A tryptophan in a loop, flanked by serine and threonine, stands out in the site considered here on a DUF2442 domain-containing protein from Flavobacteriales. The binder is an antibody Fv, numbered sequentially along each chain. All structures and effects on binding are computed, not measured.

Target: MMTLIWVTKAEYVSDYKINFTFNTGEEVIVNLEQYLDDGIFLKLKKKDYFRNFKLNSWTVEWENGADFSPEFLYSLKPDKELIL

Starting design: VH: QVQLQQPGAELVKPGASVKMSCKASGYTFSFHAFTWVKQRPGQGLEWIGDIYQASGRTNYNEKFKSKATLTVDTSSSTAYMQLRSLTSEDSAVYYCARVDYLSFSSNYGMEYWGQGTSVTVSS VL: DIVLTQSPVSLAVSLGQRATISCRASESVSFGDYSYMYWYQQKPGQAPKLLIYRGSNLASGIPARFSGSGSRTDFTLTIHPVEADDVATYYCQQYINFLATFGGGTKLEIK

The first mutant carries light-chain F98N, in CDR-L3. The starting design has no reliable pose, so the phenylalanine has no assignable contacts. The mutation is predicted to be neutral. The pose remains undefined, and the starting sequence stays as the working design.

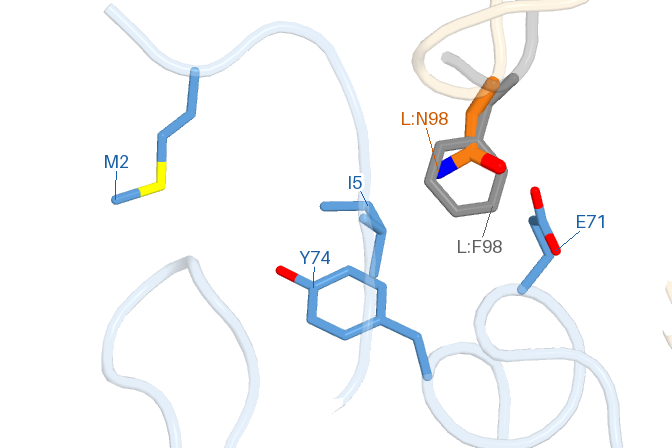
Light-chain F98N is shown with target M2, I5, E71 and Y74 (old side chain gray, new one orange, target residues blue). In every panel, a dashed line is a polar contact in that particular model; the text counts only contacts that most of the models share.

Heavy-chain F31R replaces a CDR-H1 phenylalanine whose contacts are likewise unknown. It is predicted to strengthen binding and enters the working design. A pose emerges in which the arginine lies against target Y35 and F41 and forms a salt bridge with D38. Its long, positively charged side chain probably suits this mix of aromatic and acidic groups.

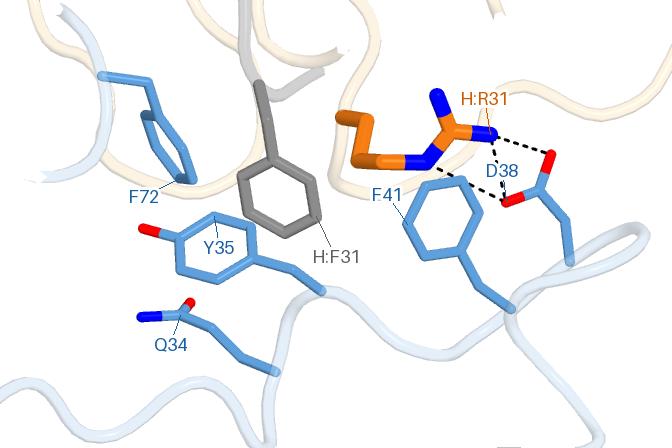
Heavy-chain F31R is shown with target Y35, D38, F41 and F72.

The next mutant combines heavy-chain A54V and L102P with light-chain Y34R and N97D. Heavy-chain A54 grazes target Q34, while L102, in CDR-H3, contacts target Y35 and F72 and pairs backbones with S69. Light-chain Y34 has no stable partner, and N97 touches target M2 and hydrogen-bonds through its backbone to E71. The set is predicted to be strongly deleterious, and the pose becomes uncertain. Proline may disrupt the backbone pairing, and aspartate may repel target E71, but neither is tested alone.

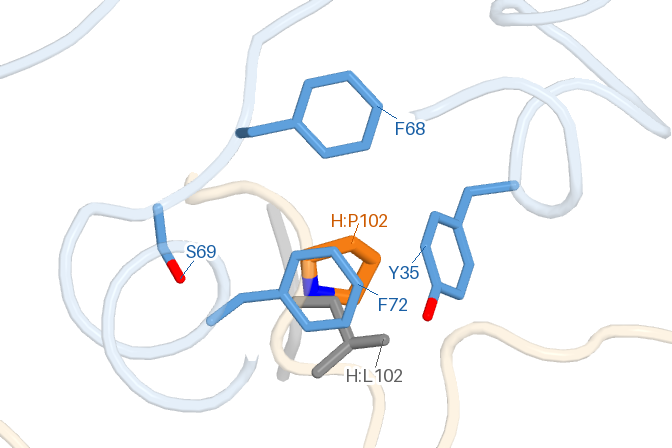
Heavy-chain L102P is shown with target Y35, F68, S69 and F72.

Light-chain Y36F removes the hydroxyl from a CDR-L1 residue with no lasting target contact. The predicted effect is neutral, and the working design is unchanged. The phenylalanine also stays off the target, suggesting that the hydroxyl matters little.

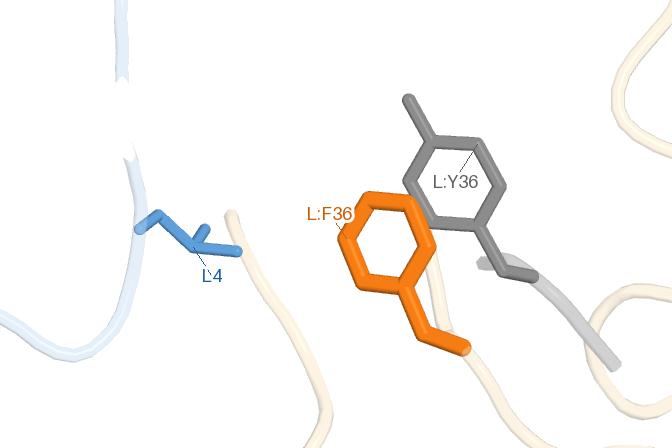
Light-chain Y36F is shown with target L4.

Heavy-chain S30D is next tested with light-chain E27R, F31L and F98A. Heavy-chain S30 hydrogen-bonds to target Q34 and D37. In the light chain, E27 contacts target M1 and M2, F31 rests on L4, I5, W6, W58 and P70, and F98 touches E71 and S75. This mutant is inferior by the score and cannot be placed reliably. An acid beside target D37 and the loss of aromatic packing are both plausible causes.

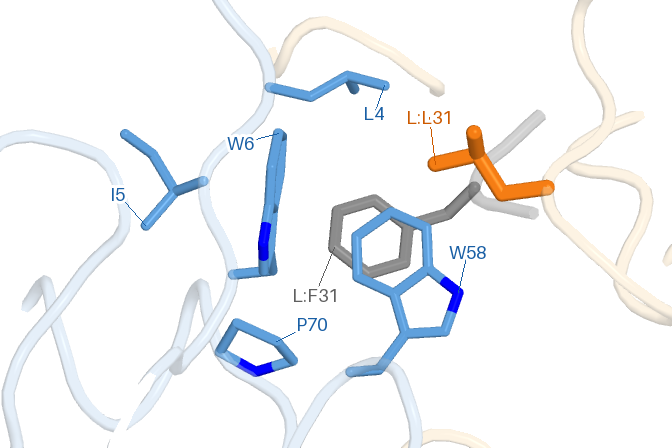
Light-chain F31L is shown with target L4, I5, W6, W58 and P70.

Heavy-chain S30T, L102R and F104P are combined with light-chain F31I. Besides the positions already described, this alters heavy-chain F104, which covers target T59, D67, S69 and P70 and makes a backbone hydrogen bond to D67. The combination is predicted to weaken binding. In a shifted pose, heavy-chain R102 forms salt bridges with target D37 and D38, but T30 and P104 lose their predecessors' hydrogen bonds, and light-chain I31 retains only target L4 and W58. These losses may outweigh the new charge pairs.

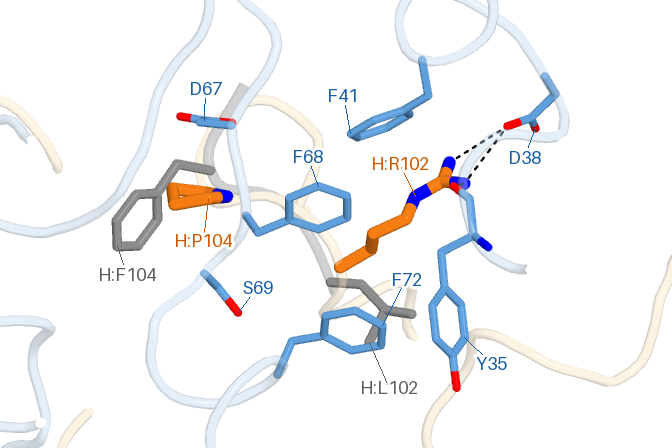
Heavy-chain L102R and F104P are shown with target Y35, D38, F41, D67, F68, S69 and F72.

Heavy-chain F29R and R31F exchange the phenylalanine lying against target D37 and D38 with the arginine that bridges to D38. The swap is predicted to be deleterious. Heavy-chain R29 takes over the salt bridge and F31 meets target Y35 and F72, but the pose moves and heavy-chain S30 loses its hydrogen bonds. The placement of the charge therefore appears to matter.

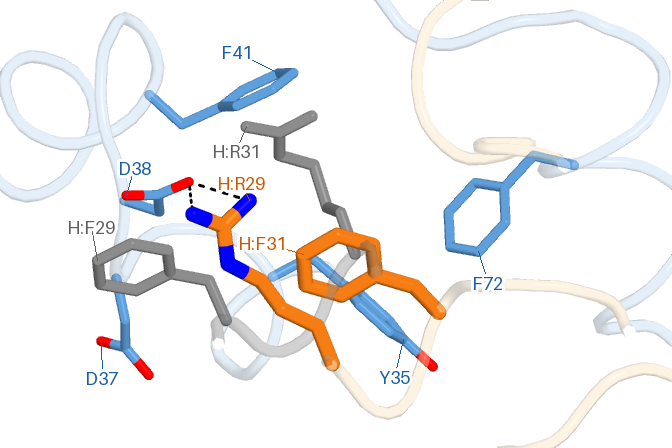
Heavy-chain R31F and F29R are shown with target Y35, D37, D38, F41 and F72.

Heavy-chain F104I alone changes the ring spanning target T59, D67, S69 and P70. It is predicted to be neutral and is not adopted. Isoleucine keeps the backbone bond to target D67 and contacts S69 and P70, so the ring seems dispensable.

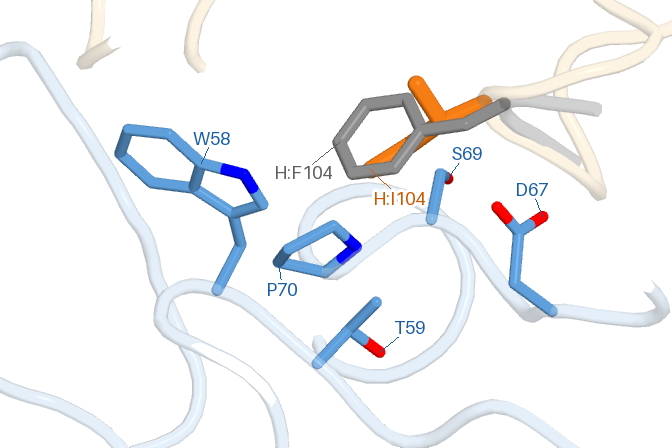
Heavy-chain F104I is shown with target T59, D67, S69 and P70.

Heavy-chain F29H, R31N and F104E, with light-chain N97T, alter residues facing target D37, D38, D67 and E71, respectively. The mutant is far inferior by the score, with no dependable pose. Removing the arginine and placing glutamate beside target D67 probably both work against this acidic surface, although their effects cannot be separated.

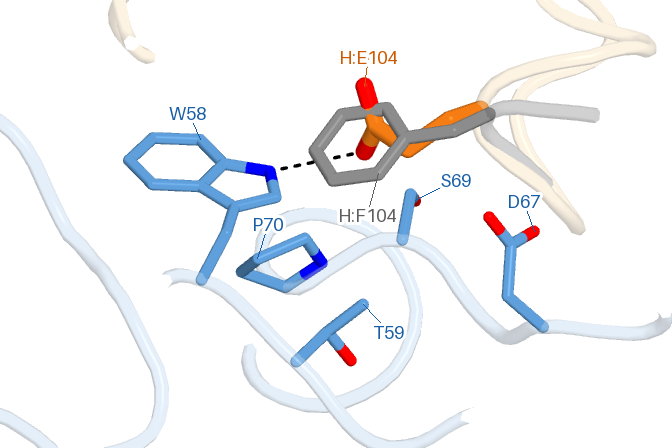
Heavy-chain F104E is shown with target W58, T59, D67, S69 and P70.

Heavy-chain L102I and S103F change the leucine against target Y35 and F72 and the serine that hydrogen-bonds to D67. Binding is predicted to weaken, and the pose is again unresolved. Phenylalanine lacks the serine hydroxyl, and the β-branched isoleucine may fit poorly where the backbones pair.

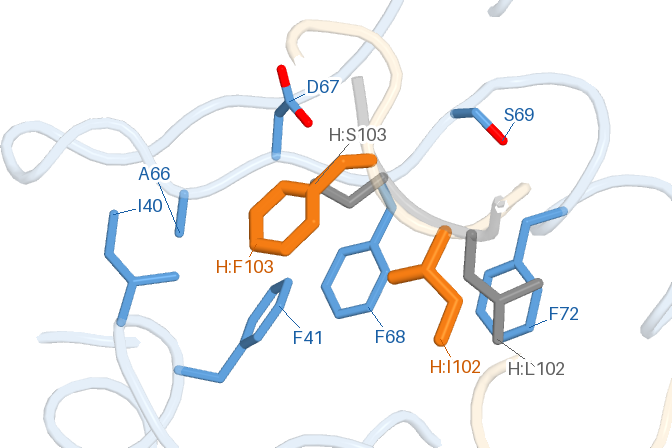
Heavy-chain L102I and S103F are shown with target F41, D67, F68, S69 and F72.

Heavy-chain L102F and F104I are then combined with light-chain G32R and Y36F. The heavy-chain residues flank target S69, while light-chain G32 only brushes target W58 and Y36 makes no stable contact. This set is predicted to be strongly beneficial and becomes the working design. The pose shifts, and heavy-chain F102 sits among target Y35, F41, F68 and F72, still pairing with S69. Light-chain R32 lies on target W58 and hydrogen-bonds to the S57 backbone, and light-chain F36 reaches target L4. Because F104I and Y36F are individually neutral, the gain probably involves the fuller aromatic packing, the new arginine, or cooperation among the mutations.

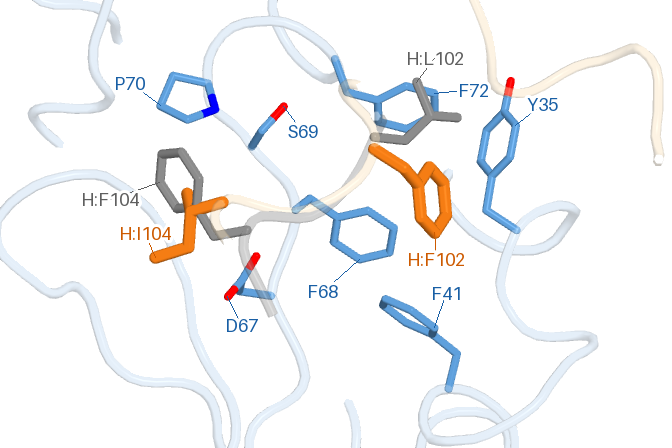
Heavy-chain L102F and F104I are shown with target Y35, F41, D67, F68, S69 and F72.

Heavy-chain G56I adds a side chain at a CDR-H2 position with no persistent target contact. The mutation is predicted to weaken binding greatly. Isoleucine finds no partner either, so contacts do not explain the result. The loop may need a backbone conformation that favors glycine.

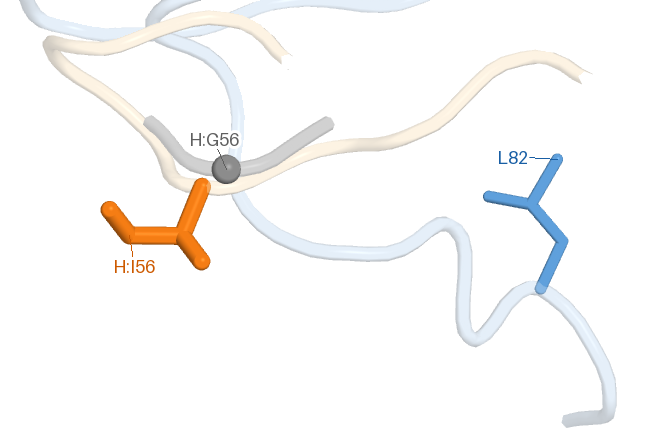
Heavy-chain G56I is shown with target L82.

Heavy-chain S105R and N107T alter CDR-H3 residues that do not regularly touch the target. The pair is superior by the score and is carried forward. Heavy-chain R105 forms a salt bridge with target D67, while T107 remains unengaged. Charge pairing is the likelier explanation, though it is not isolated.

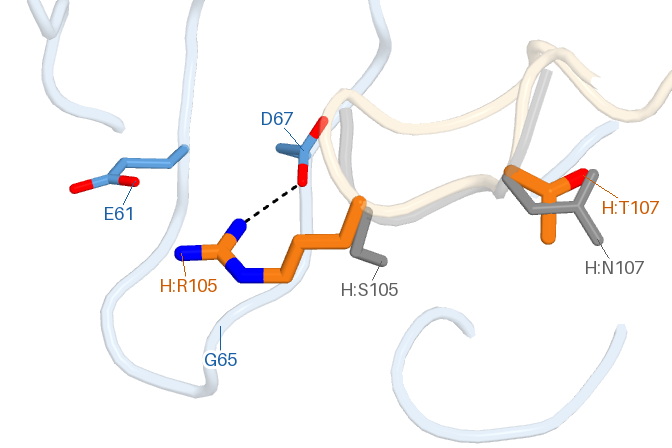
Heavy-chain S105R and N107T are shown with target E61, G65 and D67.

Heavy-chain R57W, V99R and Y108H are tested with light-chain F98I. Heavy-chain R57 contacts target Y74 and S75 near the like-charged K77, V99 has no steady partner, and Y108 hydrogen-bonds to target S69 and E71. Light-chain F98 now touches target I5 and Y74. The set is predicted to be beneficial and joins the working design. Heavy-chain W57 extends over target M2, Y74, S75 and D79 to L82, R99 forms a salt bridge with target E71, and H108 largely withdraws. Light-chain I98 meets target M2 and E71. Added packing, relief of repulsion and the salt bridge could each contribute.

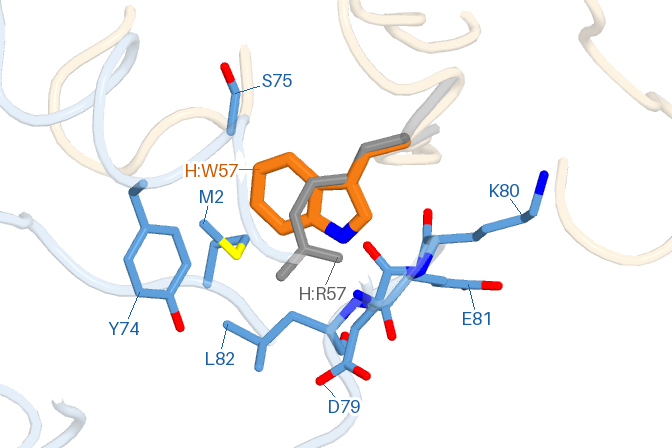
Heavy-chain R57W is shown with target M2, Y74, S75, D79, K80, E81 and L82.

Heavy-chain N59E changes a CDR-H2 residue in marginal contact with target M2. The prediction is neutral, and the asparagine stays. Glutamate rests against target M2, but heavy-chain W57 loses target K80 and E81, so the changes may offset each other.

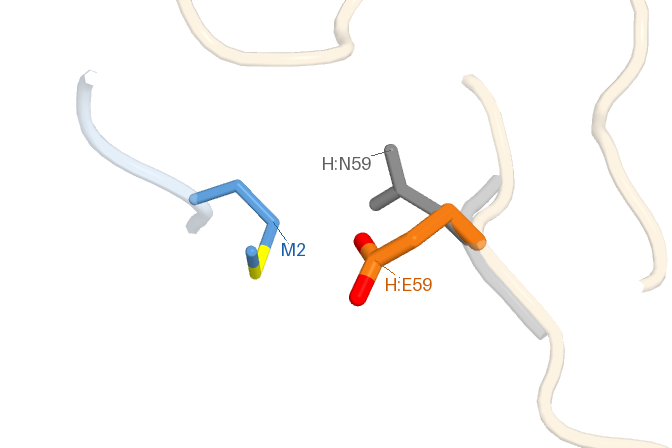
Heavy-chain N59E is shown with target M2.

Heavy-chain I104N and light-chain F36L replace the residues lying on target T59, D67 and S69 and on target L4, respectively. Together they are predicted to be deleterious. Heavy-chain N104 hydrogen-bonds to target W58 and D67 but leaves T59 and S69, while light-chain L36 loses target L4. The new polar bonds apparently do not compensate for the lost packing.

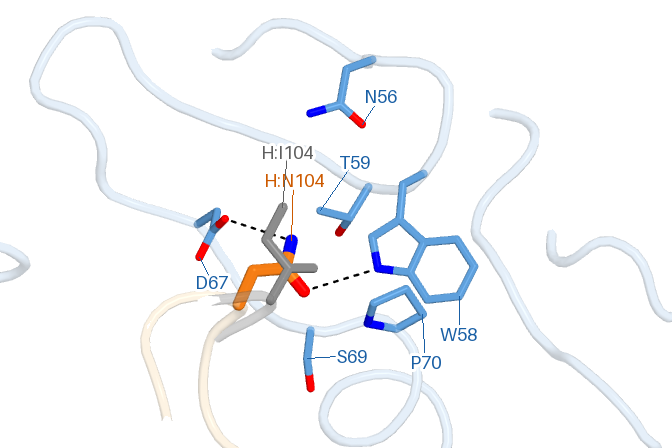
Heavy-chain I104N is shown with target W58, T59, D67 and S69.

Heavy-chain W57D removes the ring spread across target M2, Y74, S75 and D79 to L82. The mutation is predicted to be neutral and is not retained. Aspartate only skims target S75, suggesting that the tryptophan's broad contacts add little. The earlier gain may owe more to removing heavy-chain R57 or to the accompanying mutations.

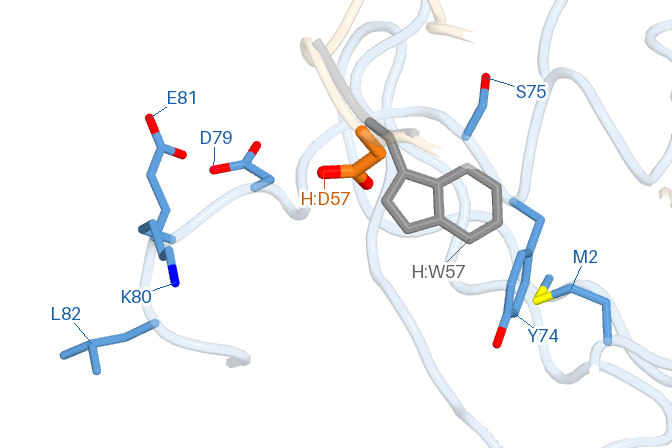
Heavy-chain W57D is shown with target M2, Y74, S75, D79, K80, E81 and L82.

The best design carries heavy-chain F31R, R57W, V99R, L102F, F104I, S105R, N107T and Y108H, with light-chain G32R, Y36F and F98I. It is far superior to the start by the score, and its interface is modelled with confidence.

Final design: VH: QVQLQQPGAELVKPGASVKMSCKASGYTFSRHAFTWVKQRPGQGLEWIGDIYQASGWTNYNEKFKSKATLTVDTSSSTAYMQLRSLTSEDSAVYYCARRDYFSIRSTHGMEYWGQGTSVTVSS VL: DIVLTQSPVSLAVSLGQRATISCRASESVSFRDYSFMYWYQQKPGQAPKLLIYRGSNLASGIPARFSGSGSRTDFTLTIHPVEADDVATYYCQQYINILATFGGGTKLEIK

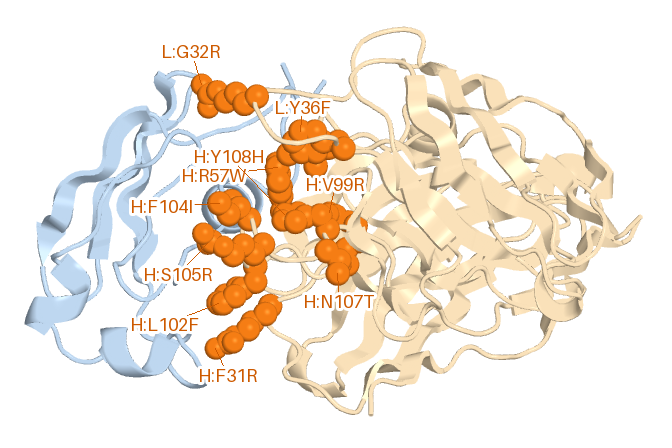
The final complex is shown with the target pale blue, the binder pale orange and the side chains that differ from the start as orange spheres.

The predictions favor arginines facing the target's acids: heavy-chain R31 at D37 and D38, R99 at E71, and R105 at E61 and D67. Only the first is supported by a single mutation. They also favor an aromatic residue at heavy-chain 102 within the target's Y35, F41, F68 and F72 cluster, a small hydrogen-bonding residue at 103, and a hydrophobic one at 104, with backbone bonds to target S69 and D67 preserved. In the light chain, the favored arrangement has F31 and F36 on the hydrophobic patch around target L4, and R32 on target W58. Heavy-chain 57 and 59 appear tolerant.

The predictions disfavor replacing heavy-chain G56 with a bulky residue. On the weaker evidence of combined mutations, they also disfavor prolines at heavy-chain 102 and 104, new acids beside target D37, D67 or E71, and smaller side chains at light-chain 31 and 36.